Side-chain changes in a nanobody against a bacterial gliding motility protein

The target is a bacterial gliding motility protein, or possibly one domain of it, and the binder is a nanobody (VHH). Every structure and outcome here is a computed prediction, and none has been measured in an experiment.

Target sequence: MKYTLAHEQLNGIEEVLQKDLMELGVHCVVLIDMAGNIIADLDNGEMGHDVYTLAALAAGNFGAISAMAKIIGEDEFSLLFHKGKRENIHFSKVMNDFLLVTIFGKETSLGFLRLKVAESIGKMEKILGP

Starting nanobody: EVQLLESGGGEVQPGGSLRLSCAASGFTFSDHRMSWYRQAPGKQREWVSVIYIYGATRYAESVKGRFTISRDNAKNTLYLQMSSLRAEDTAVYYCAKRNRYGEISAREFVNYWGQGTLVTVKP

Predicted structure:
Amino acid sequence: MKYTLAHEQLNGIEEVLQKDLMELGVHCVVLIDMAGNIIADLDNGEMGHDVYTLAALAAGNFGAISAMAKIIGEDEFSLLFHKGKRENIHFSKVMNDFLLVTIFGKETSLGFLRLKVAESIGKMEKILGP
Amino acid sequence: EVQLLESGGGEVQPGGSLRLSCAASGFTFSDHRMSWYRQAPGKQREWVSVIYIYGATRYAESVKGRFTISRDNAKNTLYLQMSSLRAEDTAVYYCAKRNRYGEISAREFVNYWGQGTLVTVKP
């Protein structure tokens, strides 16, 4: 189900992502709903136009991982992160209704990324919530 | 309906400059990121630059430092200032608009494109 968001909320989300994450030096950020619809995305100009496939796969992956967590008795996993040779991918929930996907290189530590992501989520939740 | 009309293309010598314009209508221009793409003969369309609603800009590495994207929201117009032009910049240049979350006329799908304007940098 798509959420109804005003353009002003979308503008604010884009500004938070630009200032908090893209200026940190991450390569790409995508905020999606749990159906895989893109709410906002920014990249360094090299990610291109395959963000729609990434969003759909990220939503499906998150659903599968959440189901696995429940099978082993966890409500959810506290860290969703995949390390690649050149790029890493990190996943975070926003208000239980959205998923923030961040793609970053070796120049950004996971610990620092998680801190900045948490700060960004706080700002986005104020824009999204009543 | 969304309409994008590029202009300002032409022939230029290497090292020269051109300014491309894109007149936009059929949507709230100031609420959308706007992009330039280009397609050289026999090649796939490639991204050139983007300007976001708050003014942040990004460029393909091949044009960084030589091209400047800008917008005039009052005139619903997107610009590309091209300088230090090279033969490899020869292409049809396209203005592009992407749908935003929740737009009924669009399904988070693909850019709307203009007709393009030809830039030829003579050897």
């Amino acid at each position: 189900m798509k959420y109804t968001l005003a353009h002003e909320q979308l503008n604010g989300i884009e500004e938070v992502l630009q200032k908090d994450l893209m200026e940190l030096g991450v390569h790409c950020v995508v905020l999606i709903d749990m159906a895989g619809n893109i709410i906002a995305d920014l990249d360094n100009g090299e990610m291109g136009h395959d963000v729609y496939t990434l969003a759909a796969l990220a939503a499906g992956n998150f659903g599968a991982i959440s189901a696995m967590a429940k099978i082993i008795g966890e409500d959810e996993f506290s860290l969703l992160f995949h390390k690649g040779k050149r790029e890493n991918i990190h996943f975070s929930k926003v208000m239980n209704d959205f998923l923030l996907v961040t793609i970053f290189g070796k120049e950004t530590s996971l610990g620092f990324l998680r801190l900045k992501v948490a700060e960004s989520i706080g700002k986005m939740e104020k824009i999204l919530g009543p | 309906e969304v309409q994008l009309l590029e202009s300002g293309g032409g022939e230029v010598q290497p090292g020269g400059s051109l300014r491309l314009s894109c007149a936009a209508s059929g949507f709230t221009f100031s609420d959308h990121r706007m992009s330039w793409y280009r397609q050289a003969p026999g090649k796939q369309r490639e991204w050139v630059s983007v300007i976001y609603i708050y003014g942040a800009t990004r460029y393909a590495e091949s044009v960084k430092g030589r091209f400047t994207i800008s917008r005039d929201n009052a005139k619903n117009t997107l610009y590309l200032q091209m300088s230090s032009l090279r033969a490899e910049d020869t292409a049809v240049y396209y203005c592009a608009k992407r749908n935003r979350y929740g737009e009924i006329s669009a399904r988070e799908f693909v850019n709307y494109w203009g007709q393009g304007t030809l830039v030829t940098v003579k050897p």

Residues are numbered sequentially along each chain, without an antibody numbering scheme. The starting design sits across a target helix, which presents H7, L10, N11, E14, E15 and Q18, and a neighboring strand carrying I39, D41 and L42. In the binder's CDR1, D31 hydrogen-bonds to target H7, and R33 forms salt bridges with target E14 and D41. In CDR2, I53, Y54 and A56 lie along the helix, binder Y52 rests on target L42, and R58 reaches target Q18 and N44. Framework W47 meets target G45. In CDR3, R98 pairs with target D41, R100 contacts target L10 and N11, and Y101 sits among target Y3, L5, L10, N37 and I39.

Each candidate is made from the best design so far, called the parent sequence, and is compared with it.

1. R33N, in CDR1, scores below the parent sequence. The arginine forms salt bridges with target E14 and D41 and hydrogen-bonds to the D41 backbone. Asparagine is shorter and neutral, so it probably cannot span these acidic groups or offset their charge. The candidate cannot be placed on the target with confidence, and R33 stays.

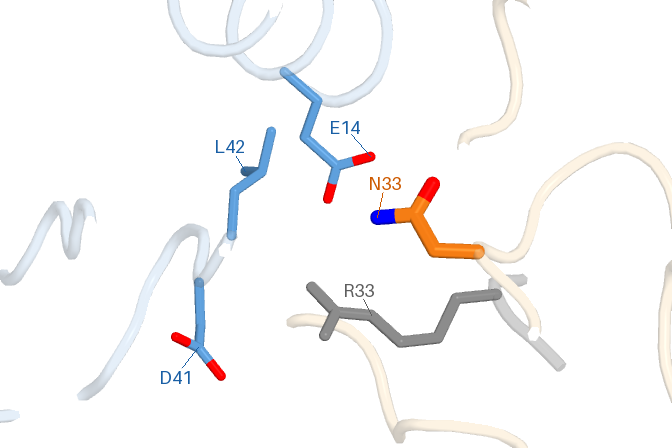
R33N beside target E14, D41 and L42, with the old side chain in gray, the new one in orange and the target's residues in blue. Only one of the repeated predictions is pictured each time, with dashes for its possible hydrogen bonds; the description keeps to bonds found in a majority of the models.

2. Y54F, in CDR2, ranks far higher. Both rings lie against N11 and E15 of the target helix, and they differ only by a hydroxyl. Elsewhere, binder I53 now touches target E14, R100 forms a salt bridge with that same glutamate, and F109 meets target V51, while R58 loses its hydrogen bond to target Q18. A hydroxyl is costly to pull out of water without a partner, so removing it may let the loop settle better on the helix. Y54F joins the parent sequence.

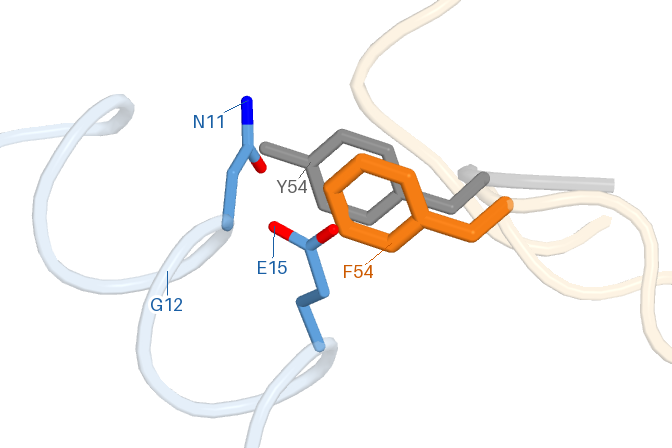
Y54F with target N11, G12 and E15.

3. R58K, in CDR2, is computed to be unfavorable. In the current parent sequence, the arginine hydrogen-bonds to the backbone of target D43 and leans on N44. Lysine keeps the positive charge and the N44 contact but loses the hydrogen bond. This suggests that the reach and geometry of arginine's guanidinium group matter beyond its charge, and R58 is retained.

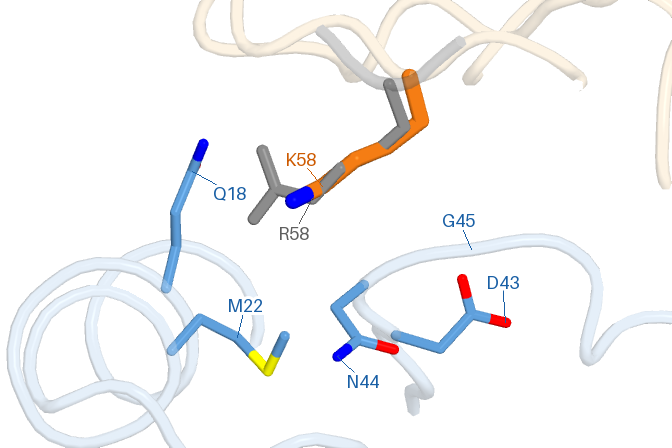
R58K with target Q18, M22, D43, N44 and G45.

4. R100P, in CDR3, scores far below the parent sequence. The arginine lies along target L10, hydrogen-bonds to the L10 backbone and to N11, and pairs with E14. Proline offers neither a charge nor a hydrogen-bond donor, and its ring may also distort the loop. No reliable binding arrangement emerges, and the change is dropped.

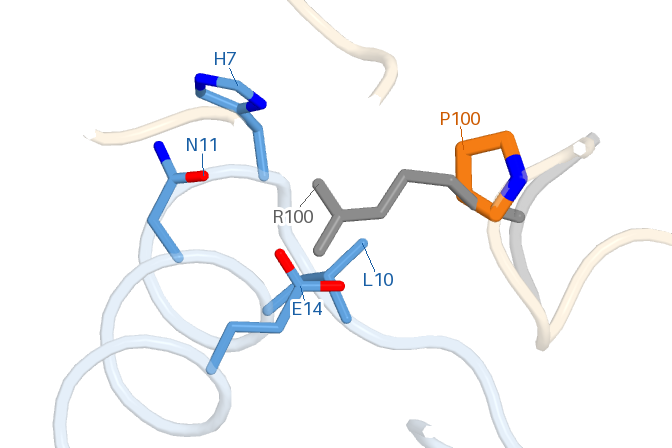
R100P with target H7, L10, N11 and E14.

5. Y101G, in CDR3, ranks far lower. The tyrosine nestles among target Y3, L5, L10, N37, I38 and I39, with hydrogen bonds to target D33 and the backbone of Y3. Glycine removes the whole side chain, which would leave this largely hydrophobic pocket empty and could loosen the loop. The nanobody's placement becomes uncertain, so Y101 stays.

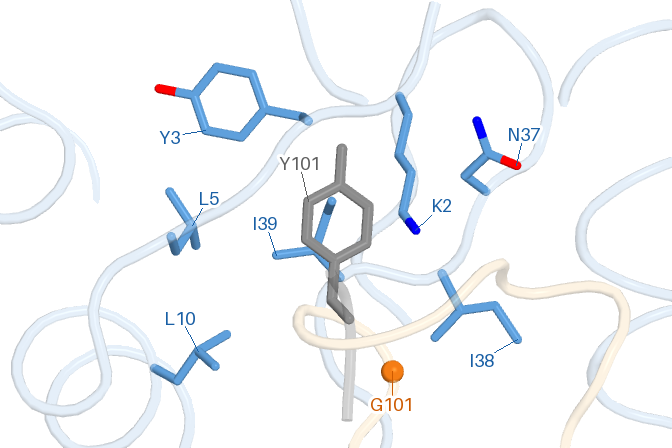
Y101G with target K2, Y3, L5, L10, N37, I38 and I39.

6. Y101M is computed to be strongly unfavorable. Methionine is sizeable and hydrophobic, which might seem to suit target L5, L10 and I39, yet it too yields no dependable model of the complex. It lacks the flat ring and a hydroxyl to offer target D33. Hydrophobic bulk alone appears insufficient, and the parent sequence is unchanged.

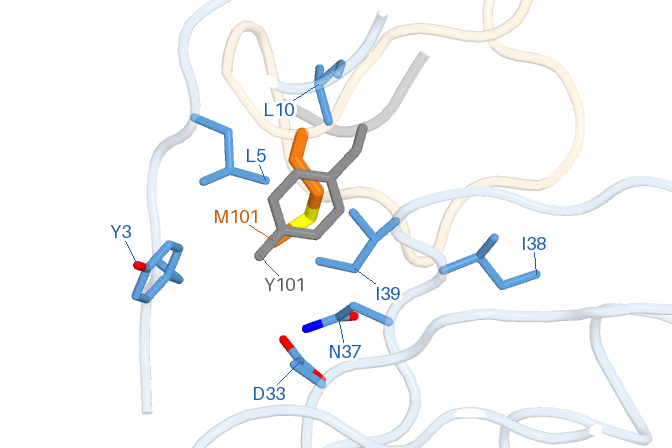
Y101M with target Y3, L5, L10, D33, N37, I38 and I39.

7. R100H ranks far below the parent sequence. Histidine can form hydrogen bonds and avoids proline's backbone restriction, but it is shorter than arginine and mostly uncharged at neutral pH. It probably cannot reproduce the combined contacts with target L10, N11 and E14. The prediction does not settle on a trustworthy pose, and R100 is kept.

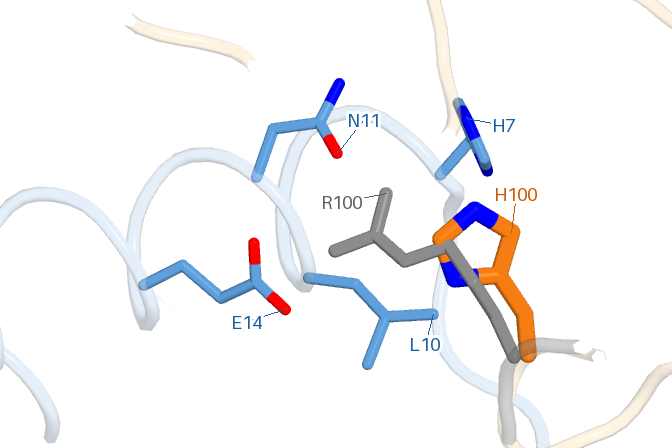
R100H with target H7, L10, N11 and E14.

8. E108F, in CDR3, scores about level with the parent sequence. The glutamate hydrogen-bonds through its backbone to target Y52, whereas the phenylalanine rests against that residue. Binder F109 moves from target V51 to I38, and binder R98 loses a hydrogen bond to target Y52. The added packing may simply balance the lost polar contacts. The change is not carried forward.

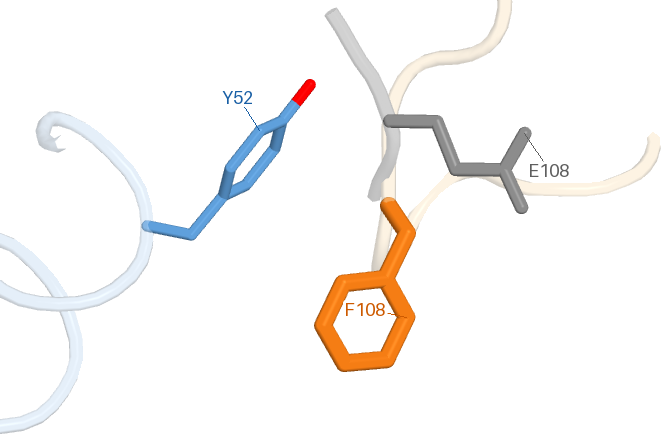
E108F with target Y52.

9. Y101I scores far below the parent sequence. Isoleucine is hydrophobic but short and branched near the backbone, and the complex is no longer modelled with confidence. Together with glycine and methionine, it suggests that the pocket around target Y3, L5 and I39 favors a long aromatic side chain that can also reach D33. These changes do not separate the value of the ring from that of the hydroxyl. Y101 remains.

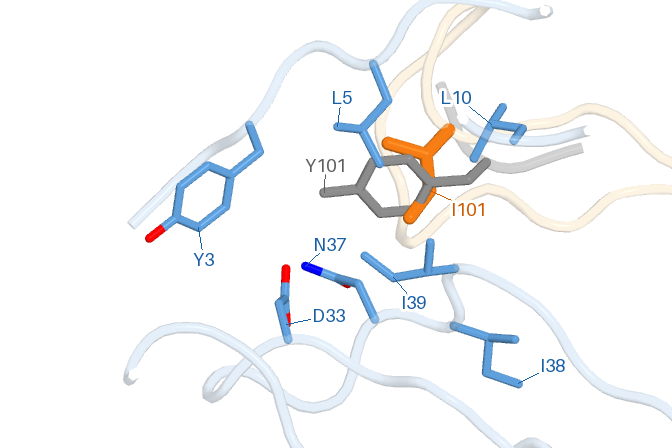
Y101I with target Y3, L5, L10, D33, N37, I38 and I39.

10. N111D, in CDR3, ranks lower. Neither residue makes a consistent contact with the target, but binder Y101 loses its packing against target L10 and I38. The effect therefore seems indirect: the added negative charge may disturb the loop that holds Y101 in its pocket, although the contacts do not establish how. N111 is retained.

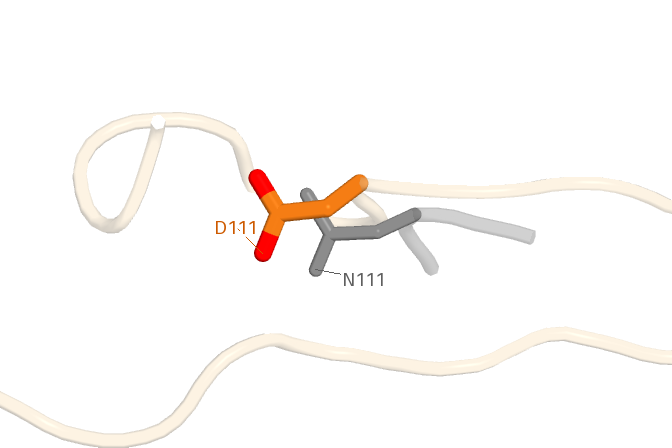
N111D, with no target residue close enough to be drawn.

11. A106T, in CDR3, is computed to be favorable. The alanine only grazes target Y52 and the threonine only grazes target K2, so direct contact explains little. Nearby, binder E108 gains packing against target Y52, and F109 gains a backbone hydrogen bond to it while shifting from target V51 to I38. Binder R98 gives up its hydrogen bond to target Y52, and Y101 its contact with I38. The branched threonine may favor a loop shape that fits better overall. The parent sequence is now Y54F+A106T.

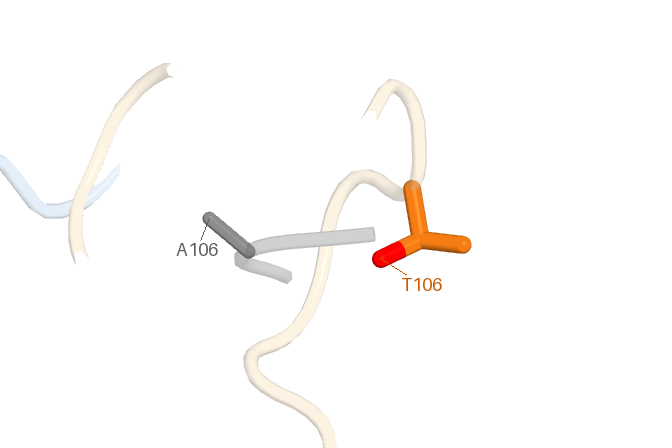
A106T, with the old binder laid onto the new pose and no target residue close enough to be drawn.

12. R98N, in CDR3, ranks far lower than the parent sequence. The arginine forms a salt bridge with target D41, which binder R33 also engages. Asparagine has neither the length nor the charge to replace it, and no convincing pose is found. As at position 33, a long, positive side chain seems to suit this acidic spot. R98 stays.

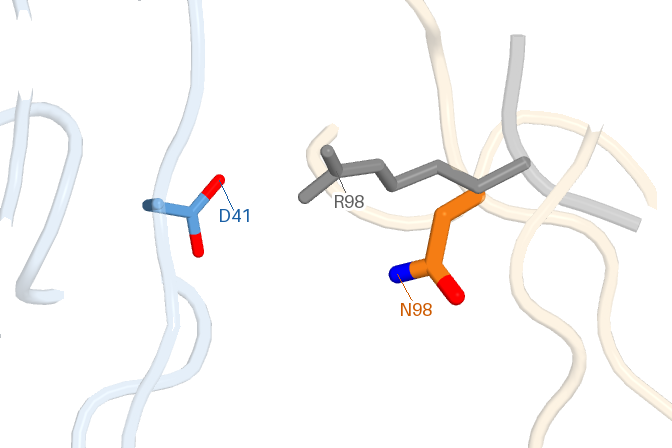
R98N with target D41.

13. Y52L, in the binder's CDR2, is computed to be roughly neutral. The tyrosine rests on target L42, while leucine only brushes target E14, Q18 and L42. Binder Y101 regains its contact with target I38. The ring at binder position 52 thus appears replaceable, at least by another hydrophobic group, but with no clear gain the parent sequence keeps its tyrosine.

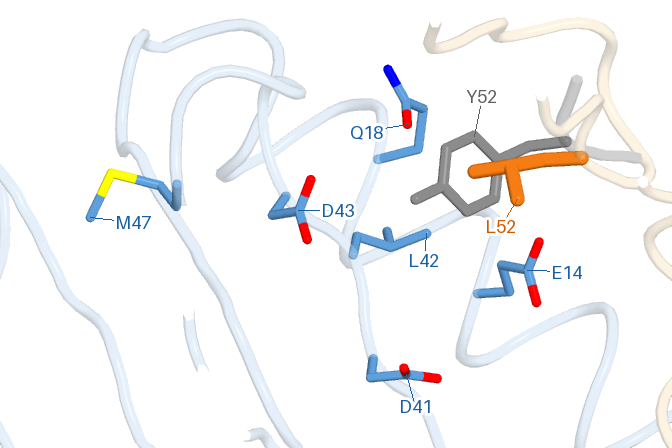
Binder Y52L with target E14, Q18, D41, L42, D43 and M47.

14. R100D scores far below the parent sequence. Aspartate still touches target L10 and finds a hydrogen bond to H7, but the bonds to target N11, E14 and the L10 backbone are gone. Binder D31 loses its hydrogen bond to target H7 and F54 its contact with N11, while binder H32 and Y101 gain packing on target H7 and I38, respectively. As with proline and histidine, losing arginine's reach and charge is the likely cause, perhaps compounded here by repulsion from E14. The change is discarded.

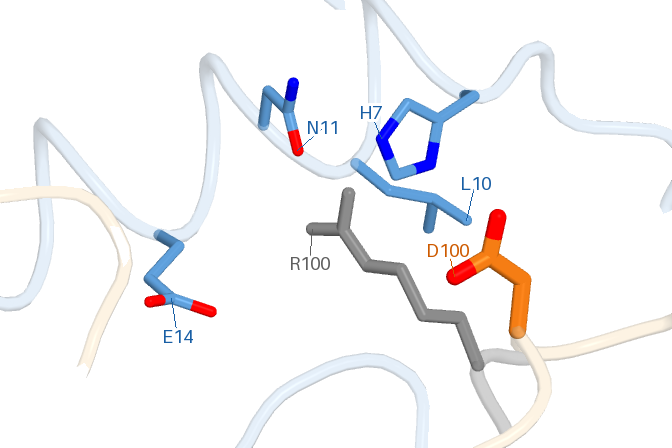
R100D with target H7, L10, N11 and E14.

15. H32Y, in CDR1, scores above the parent sequence. The histidine hardly reaches target H7, whereas the tyrosine packs against it, and binder Y101 recovers its contact with target I38. The larger ring plausibly closes a gap at this end of the helix. The change is carried forward, making the parent sequence H32Y+Y54F+A106T.

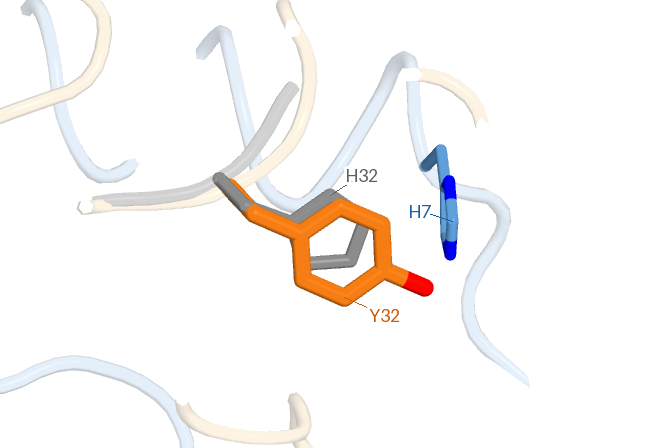
H32Y with target H7.

16. G102W, in CDR3, is computed to be strongly unfavorable. The glycine makes only glancing contact with target K2. Tryptophan presses against target H7 and L10, and the nanobody shifts on the target. Binder Y101 gains contact with L10, but D31 and Y32 both lose their hold on H7. The bulky ring appears to crowd out CDR1, so its new contacts come at the expense of existing ones. G102 is kept.

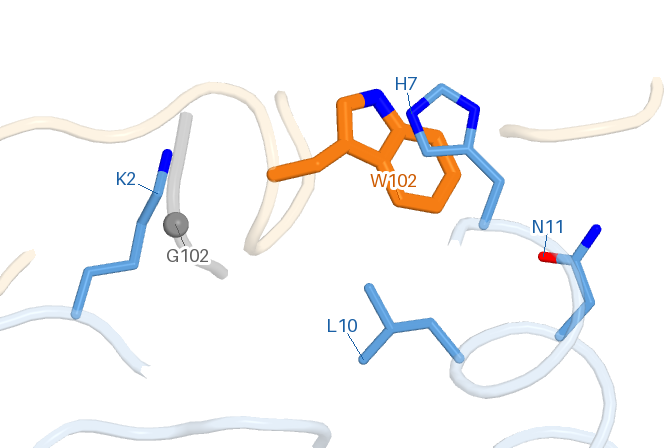
G102W with target K2, H7, L10 and N11.

17. R98N, now made in the parent sequence that carries H32Y, again ranks far lower. The change removes the arginine that pairs with target D41, and once more the nanobody cannot be positioned reliably. Better packing at target H7 apparently does not make up for this missing charge pair, and R98 is retained.

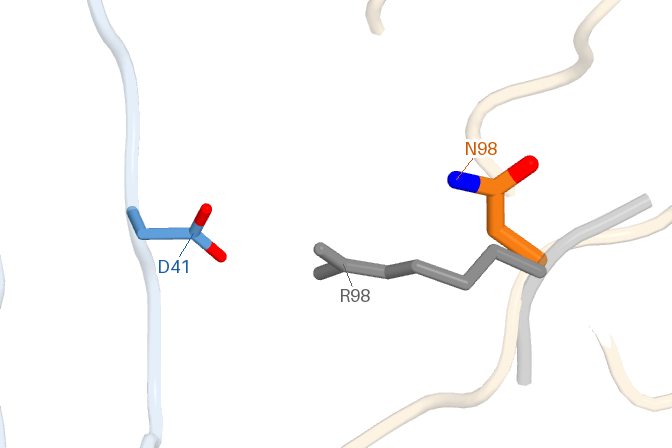
R98N with target D41.

The best design in the series is H32Y+Y54F+A106T, from candidate 15. It ranks far above the starting design, and its interface is predicted with confidence.

Final nanobody: EVQLLESGGGEVQPGGSLRLSCAASGFTFSDYRMSWYRQAPGKQREWVSVIYIFGATRYAESVKGRFTISRDNAKNTLYLQMSSLRAEDTAVYYCAKRNRYGEISTREFVNYWGQGTLVTVKP

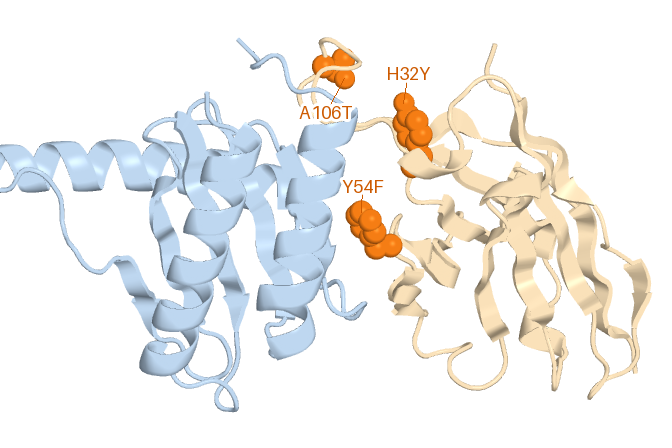
The whole final complex, with the target in pale blue, the binder in pale orange and the side chains that differ from the start as orange spheres.

The predictions favor a binder that meets this target with several arginines and a well-seated tyrosine. Binder R33 and R98 both pair with target D41, R100 lies on target L10 and hydrogen-bonds to N11, and R58 reaches the backbone of target D43. Salt bridges to target E14 appear in earlier models but not in the final one, so they are a less certain requirement. Binder Y101 fills the pocket lined by target Y3, L5, N37, I38 and I39 and hydrogen-bonds to D33. None of the replacements tried at these binder positions matches the original residue.

Around that core, the predictions favor modest changes in shape: phenylalanine at binder position 54 against target N11 and E15, tyrosine at 32 against target H7, and threonine at 106, where the benefit seems to come through the way CDR3 meets target K2, I38 and Y52. Leucine at binder position 52 and phenylalanine at 108 are tolerated without a clear gain. For predicted binding, the changes to avoid are shortening the arginines or removing their charge, replacing Y101 with a nonaromatic residue, placing a bulky ring at 102, and introducing aspartate at 111, even though that position has no lasting contact with the target.